The target is Protein ArsC.

Target sequence: MKNKVLFNCTHNSARSQTGYMNVKFADRYEAFSAGPEKTRVRPMAVVVMRDIGIDISGHRSKLLDAFFDKGIETVVTVCDSAQGACPLFPGAKNVIHQSFPNPSRFKKSDEGVRAGFCHVRDAITQCIDATFGKTDA

Starting binder sequence: SNEEMMRIMKRLLKIIEEWEKEKGLKEPYIIEMKDPGKNDDFILKHPKDPEELAKDLKEFFEKNGVKVTIRGRRMNQ

Every structure and every effect on binding described here comes from computation, not from an experiment.

## Candidate 1: I30T

I30, in the binder's first strand, rests against the target's C127. When I30T is introduced into the parent, for now the starting design, predicted binding declines. The complex has no reliable structure, so T30's contacts are unknown. Threonine keeps isoleucine's branching but is smaller and more polar, which may cost some packing in this background.

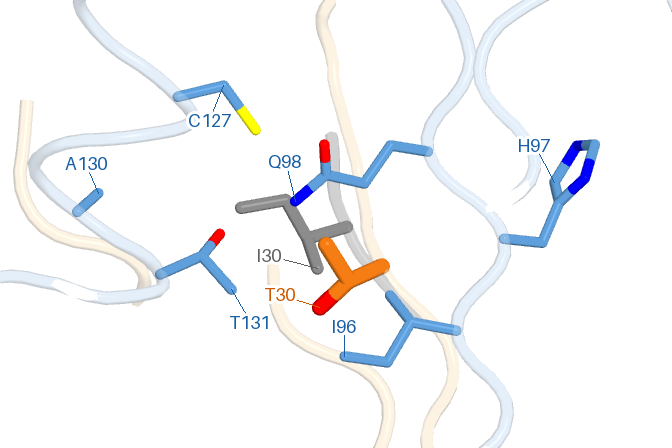
I30T near the target's I96, C127 and A130, with the old side chain gray, the new one orange and target residues blue. These views use one predicted model apiece and draw its polar contacts as dashes; the text counts only contacts that most of the models share.

## Candidate 2: E17P, P28V, I31Q

The binder's E17, in the first helix, touches the target's C79. Loop residue P28 lies against P101 and A123, and strand residue I31 shares a backbone hydrogen bond with H97. Carrying E17P, P28V and I31Q, the design is predicted to be a weaker binder than the parent. Its placement is uncertain. Proline inside a helix is a natural suspect, though the effects cannot be separated.

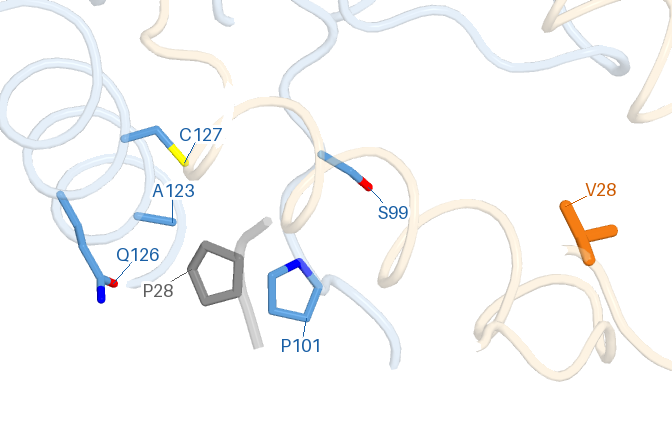
P28V, overlaid on the parent's pose, near the target's P101 and A123.

## Candidate 3: K10Q, E20I, Y29S

In the binder's first helix, K10 has no lasting target contact, while E20 hydrogen bonds to the target's S99. Strand residue Y29 lies against H97 and S99 and pairs its backbone with S99. The binder with K10Q, E20I and Y29S is expected to bind less avidly than the parent. No dependable pose emerges. Two neighbors of S99 change at once, so the blame cannot be assigned.

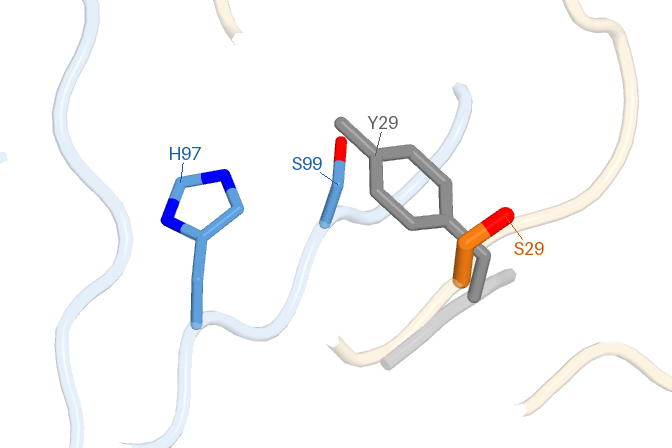
Y29S, overlaid on the parent's pose, beside the target's H97 and S99.

## Candidate 4: P28R, I31L, M33V

The binder's P28 contacts the target's P101 and A123. Along the strand, I31 and M33 make backbone hydrogen bonds to H97 and V95 respectively, and M33 also leans on V95. Together, P28R, I31L and M33V impair predicted binding. The new contacts are unresolved. Losing proline's rigidity could loosen the approach to the strand, and valine may lack methionine's reach.

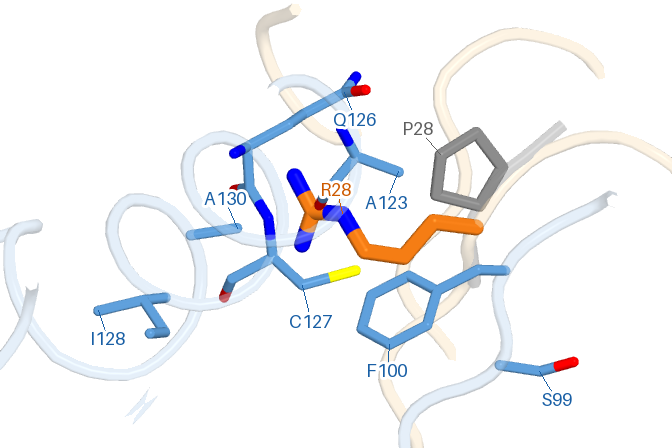
P28R, overlaid on the parent's pose, near the target's A123, Q126 and C127.

## Candidate 5: L13M, I30V, P36Y

The binder's L13 reaches from the first helix to the target's H97, I30 meets C127, and loop residue P36 touches V95. Relative to the parent, L13M, I30V and P36Y make a poorer predicted binder, with no trustworthy arrangement on the target. The first two changes are chemically mild, whereas P36Y trades a backbone restraint for a large ring, but none is tested alone.

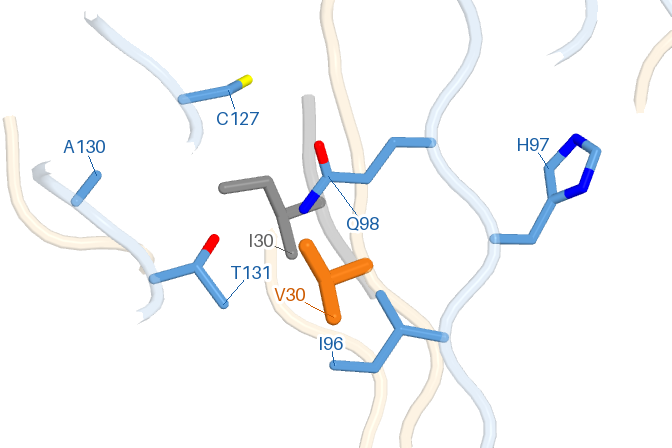
I30V near the target's I96, C127 and A130.

## Candidate 6: E20I

The binder's helical E20 offers a hydrogen bond to the target's S99. E20I alone is expected to lower affinity. The model cannot place this variant with confidence, but isoleucine's side chain cannot hydrogen bond, so a lost polar link is a plausible cause. This change could also account for candidate 3.

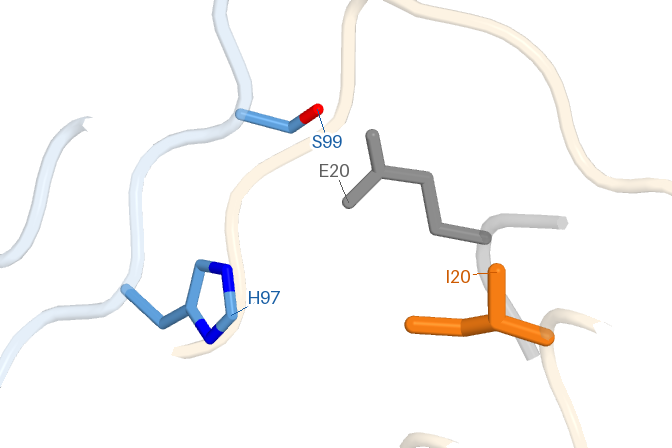
E20I beside the target's H97 and S99.

## Candidate 7: E20L

The same binder glutamate, partner to the target's S99, now becomes leucine. When E20L enters the parent, computed binding declines, again without a settled pose. Leucine suits helices better than isoleucine does, so the shared problem is more likely missing polar chemistry than poor helix formation.

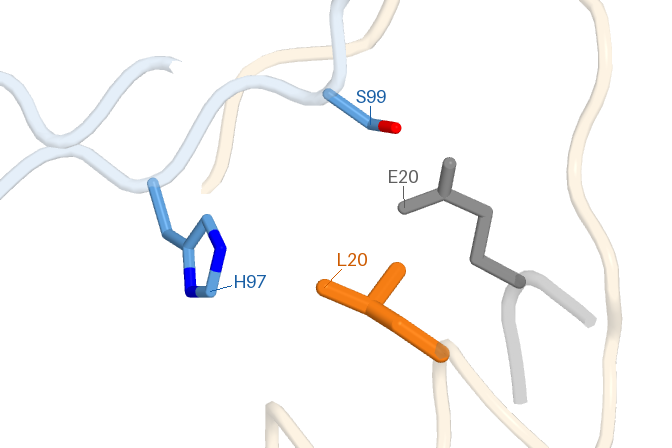
E20L next to the target's H97 and S99.

## Candidate 8: Y29I, K48E, D49K

The binder's Y29 contacts the target's H97 and S99, while loop residues K48 and D49 have no persistent target partners. Carrying Y29I, K48E and D49K, the design is a weaker binder than the parent in the prediction. Its docking is unclear. A branched hydrophobic side chain may fit poorly beside those polar target residues, though the charge reversals could also affect the binder's own loop.

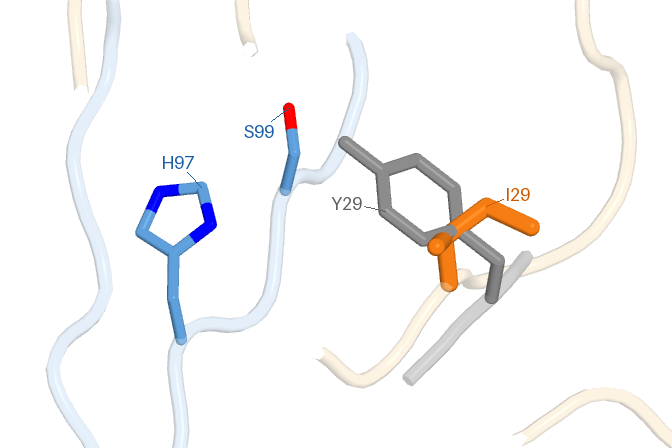
Y29I beside the target's H97 and S99.

## Candidate 9: K26I, Y29N, M33I

The binder's loop residue K26 only grazes the target's P101. Y29 and M33 pair their backbones with S99 and V95 respectively. The binder with K26I, Y29N and M33I is predicted to bind less avidly than the parent. There is no firm geometry to inspect. Both ends of the pairing strand change together, and either could disturb its fit.

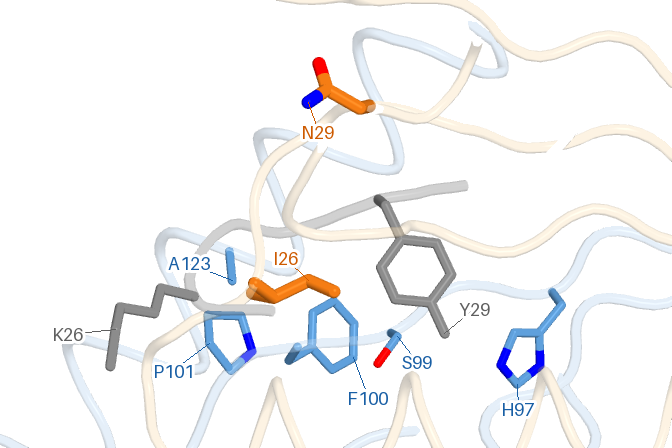
Y29N and K26I, overlaid on the parent's pose, near the target's H97, S99 and P101.

## Candidate 10: E27D

E27, in the loop before the binder's first strand, just brushes the target's P101. E27D keeps the charge and shortens the side chain, and it impairs modelled binding. The pose becomes uncertain, and so marginal a contact does not explain the result.

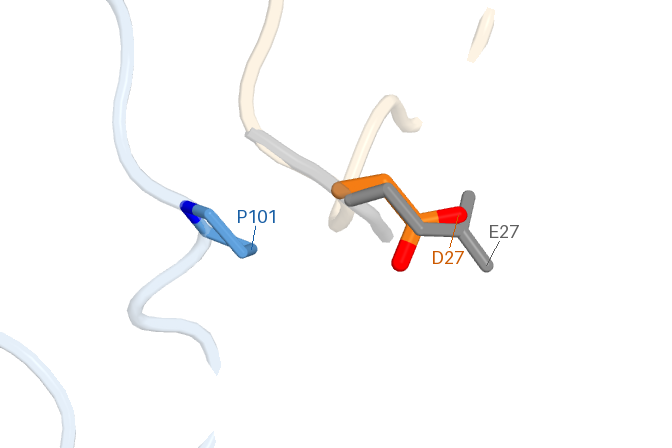
E27D, overlaid on the parent's pose, near the target's P101.

## Candidate 11: P28R, I31L, M33K

The binder's P28 sits against the target's P101 and A123, I31 pairs with H97, and M33 both pairs with and touches V95. Relative to the parent, P28R, I31L and M33K give a poorer predicted binder, with no well-defined complex. Lysine would bring charge to a hydrophobic contact. However, candidate 4 shares the other two changes, so those may suffice.

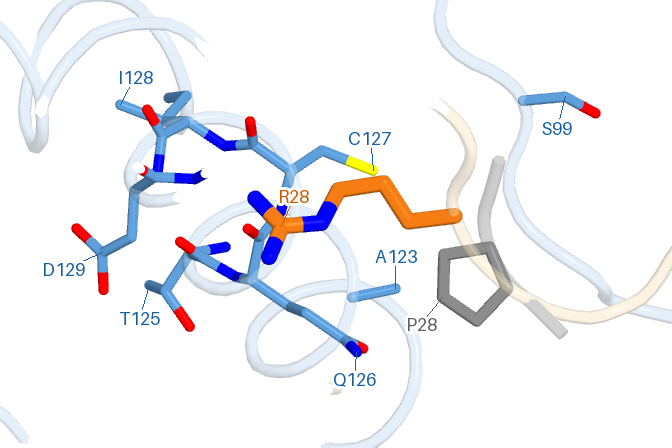
P28R, overlaid on the parent's pose, near the target's A123, Q126 and A130.

## Candidate 12: I31Y

The binder's I31 sits mid-strand, its backbone bonded to the target's H97. I31Y is expected to lower affinity, and the variant finds no convincing position. Tyrosine can make the same backbone bond, so the likelier trouble is its bulk, which could crowd H97 or the binder's own helix.

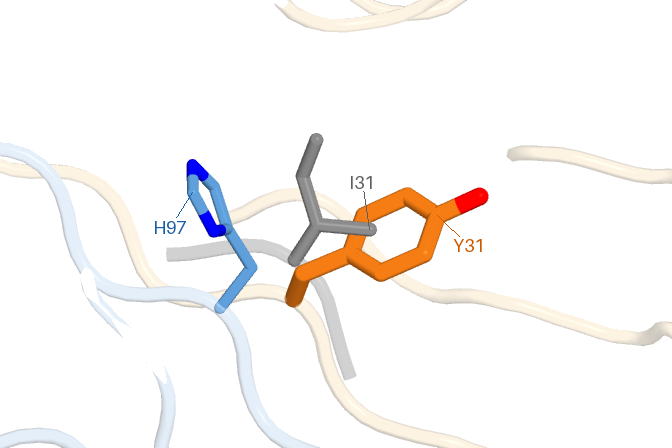
I31Y, overlaid on the parent's pose, beside the target's H97.

## Candidate 13: E20I, K21E, E32D

The binder's E20 bonds to the target's S99, neighboring K21 skims S81 and A82, and strand residue E32 lies against I96. When E20I, K21E and E32D go into the parent, predicted binding declines. The interface is unresolved. E20I is already unfavorable alone, so little can be learned about its companions.

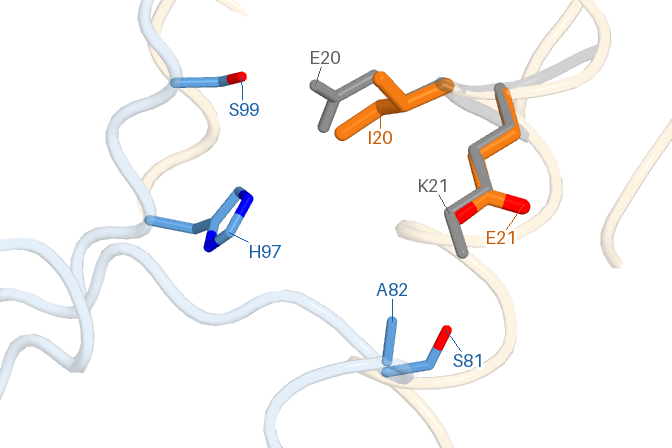
E20I and K21E, overlaid on the parent's pose, near the target's S81, A82, H97 and S99.

## Candidate 14: E20K

Here the binder's E20, hydrogen bonded to the target's S99, takes the opposite charge. Carrying E20K, the design is expected to be a weaker binder than the parent. No reliable pose results. Lysine is long and polar but cannot accept a hydrogen bond through its side chain. Taken with the isoleucine and leucine results, this suggests the site favors an acceptor such as glutamate.

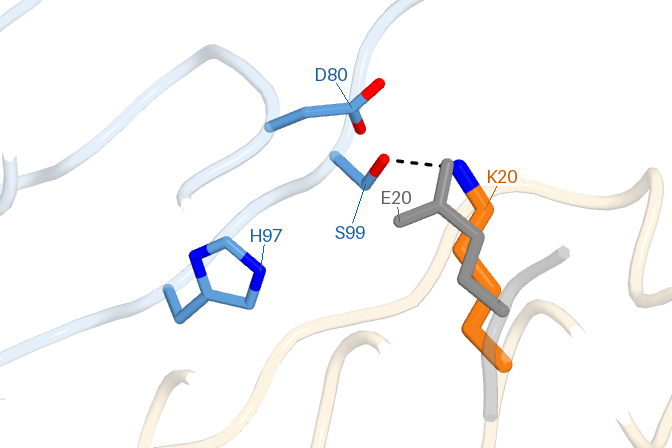
E20K near the target's D80, H97 and S99.

## Candidate 15: D35T

D35, in the loop after the binder's first strand, makes a backbone hydrogen bond to the target's K93. The binder with D35T should, by prediction, bind less avidly than the parent. Its contacts cannot be established. Threonine removes a negative charge near that lysine and adds branching beside the backbone, and either might matter.

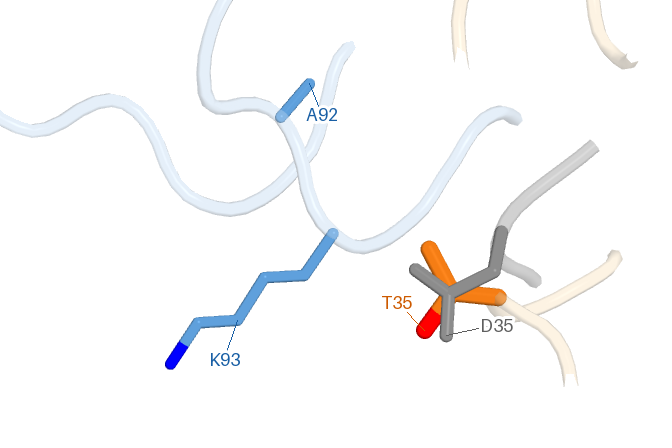
D35T beside the target's A92 and K93.

## Candidate 16: I31V, D35E, N76G

The binder's I31 and D35 bond through their backbones to the target's H97 and K93 respectively, while N76, in the tail, has no regular contact. Together, I31V, D35E and N76G impair computed binding. The placement is doubtful. Valine may leave a small packing gap at position 31, but this combination does not isolate it.

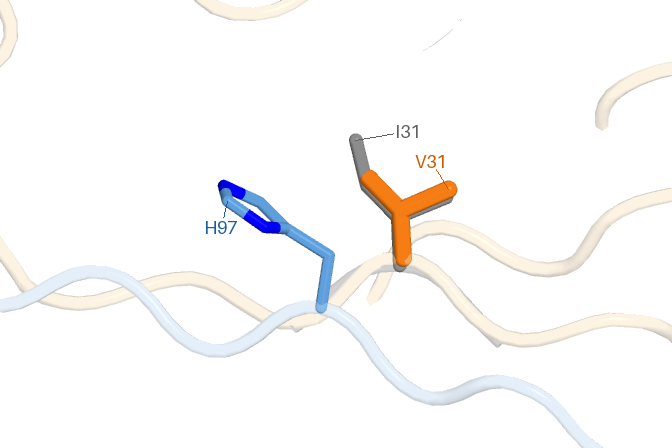
I31V, overlaid on the parent's pose, next to the target's H97.

## Candidate 17: M33Q

The binder's M33 pairs its backbone with the target's V95 and also packs against it. Relative to the parent, M33Q makes a poorer predicted binder, with no clear binding mode. Glutamine has similar reach but a polar tip, suggesting that hydrophobic character matters beside V95.

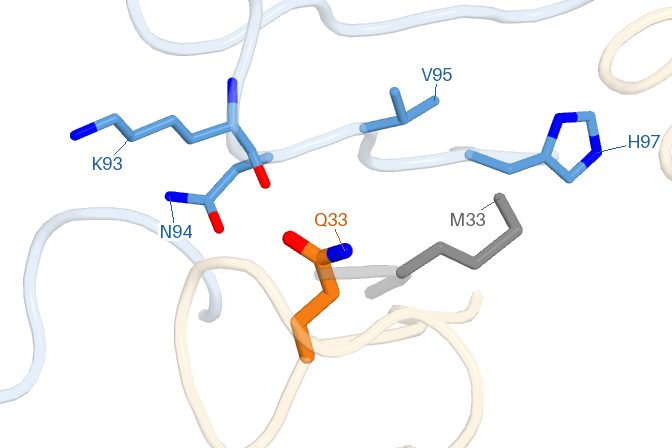
M33Q, overlaid on the parent's pose, near the target's K93, V95 and H97.

## Candidate 18: Y29S

The binder's Y29 lies against the target's H97 and S99 and shares a backbone hydrogen bond with S99. Y29S alone is expected to raise affinity by a large margin, and this candidate replaces the starting design as the parent.

S29 keeps the backbone bond and gives up the tyrosine's packing. Elsewhere, the binder's E20 gains a hydrogen bond to the target's H97, while the binder's N2 loses contact with P90. A small polar side chain probably makes room for glutamate to reach the histidine, as bulkier isoleucine might not. That would also fit candidate 3, which contained Y29S but lacked the glutamate.

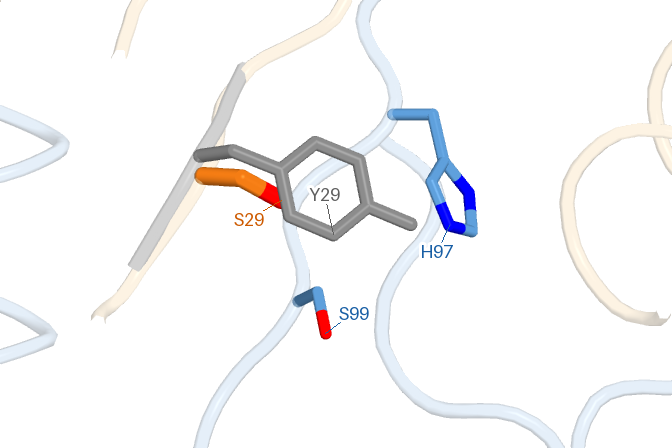
Y29S next to the target's H97 and S99.

## Candidate 19: K10Q, I30T, D35E

In the new parent, the binder's K10 has no stable target contact, I30 rests on the target's C127, and D35 bonds through its backbone to K93. When K10Q, I30T and D35E are introduced, predicted binding improves, and all three are carried forward.

Q10 now touches L88, and T30 keeps the contact with C127. E35 retains the backbone bond and also lies against K93, perhaps thanks to its extra length. The binder's K45 adds packing on the target's A130. These added contacts may explain the gain, but no single change can claim it. Each appeared earlier in a candidate that fared worse, I30T on its own, so their effects seem to depend on the surrounding sequence.

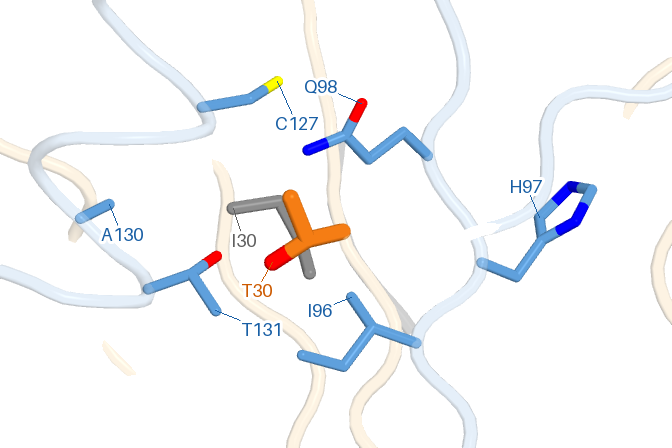
I30T near the target's I96, C127 and A130.

## The resulting design

Candidate 19 is the best design overall, carrying K10Q, Y29S, I30T and D35E. It is predicted to bind far better than the starting design, with a confidently modelled interface.

Final binder sequence: SNEEMMRIMQRLLKIIEEWEKEKGLKEPSTIEMKEPGKNDDFILKHPKDPEELAKDLKEFFEKNGVKVTIRGRRMNQ

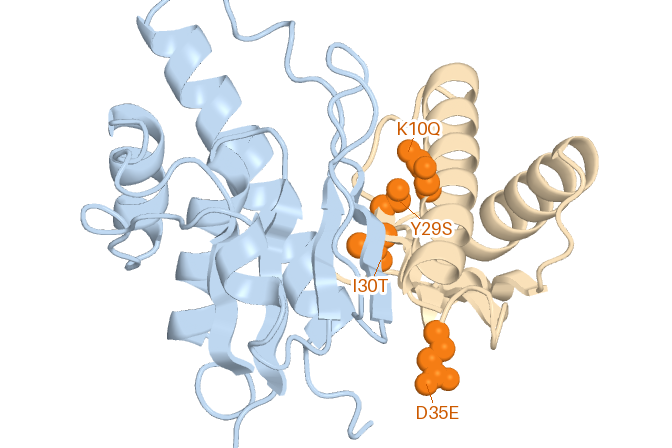
The whole final complex, with the target pale blue, the binder pale orange and side chains that differ from the start as orange spheres.

## What this target wants

The predictions favor a binder that pairs a strand with the target's own. Binder positions 29, 31, 33 and 35 make backbone hydrogen bonds to the target's S99, H97, V95 and K93 respectively. The preferred side chains are a small serine at 29, isoleucine at 31, hydrophobic methionine at 33 and an acidic residue at 35. Between them, the binder's T30 meets C127 and E32 meets I96.

The binder's first helix covers the adjoining surface, with M6 and Q10 on the target's L88, M9 on V95, L13 and I16 on H97, and E17 on C79. Glutamate at 20 is favored, apparently as a hydrogen bond partner for H97. The binder's P28, K45 and M75 reach the target helix spanning A123 to A130.

The predictions argue against hydrophobic or positive residues at binder position 20, large rings at 29 or 31, and a polar tip at 33. They also disfavor aspartate at 27 and threonine at 35. All these comparisons were made in the starting background, and as I30T suggests, a change disfavored there may be tolerated once its neighbors differ.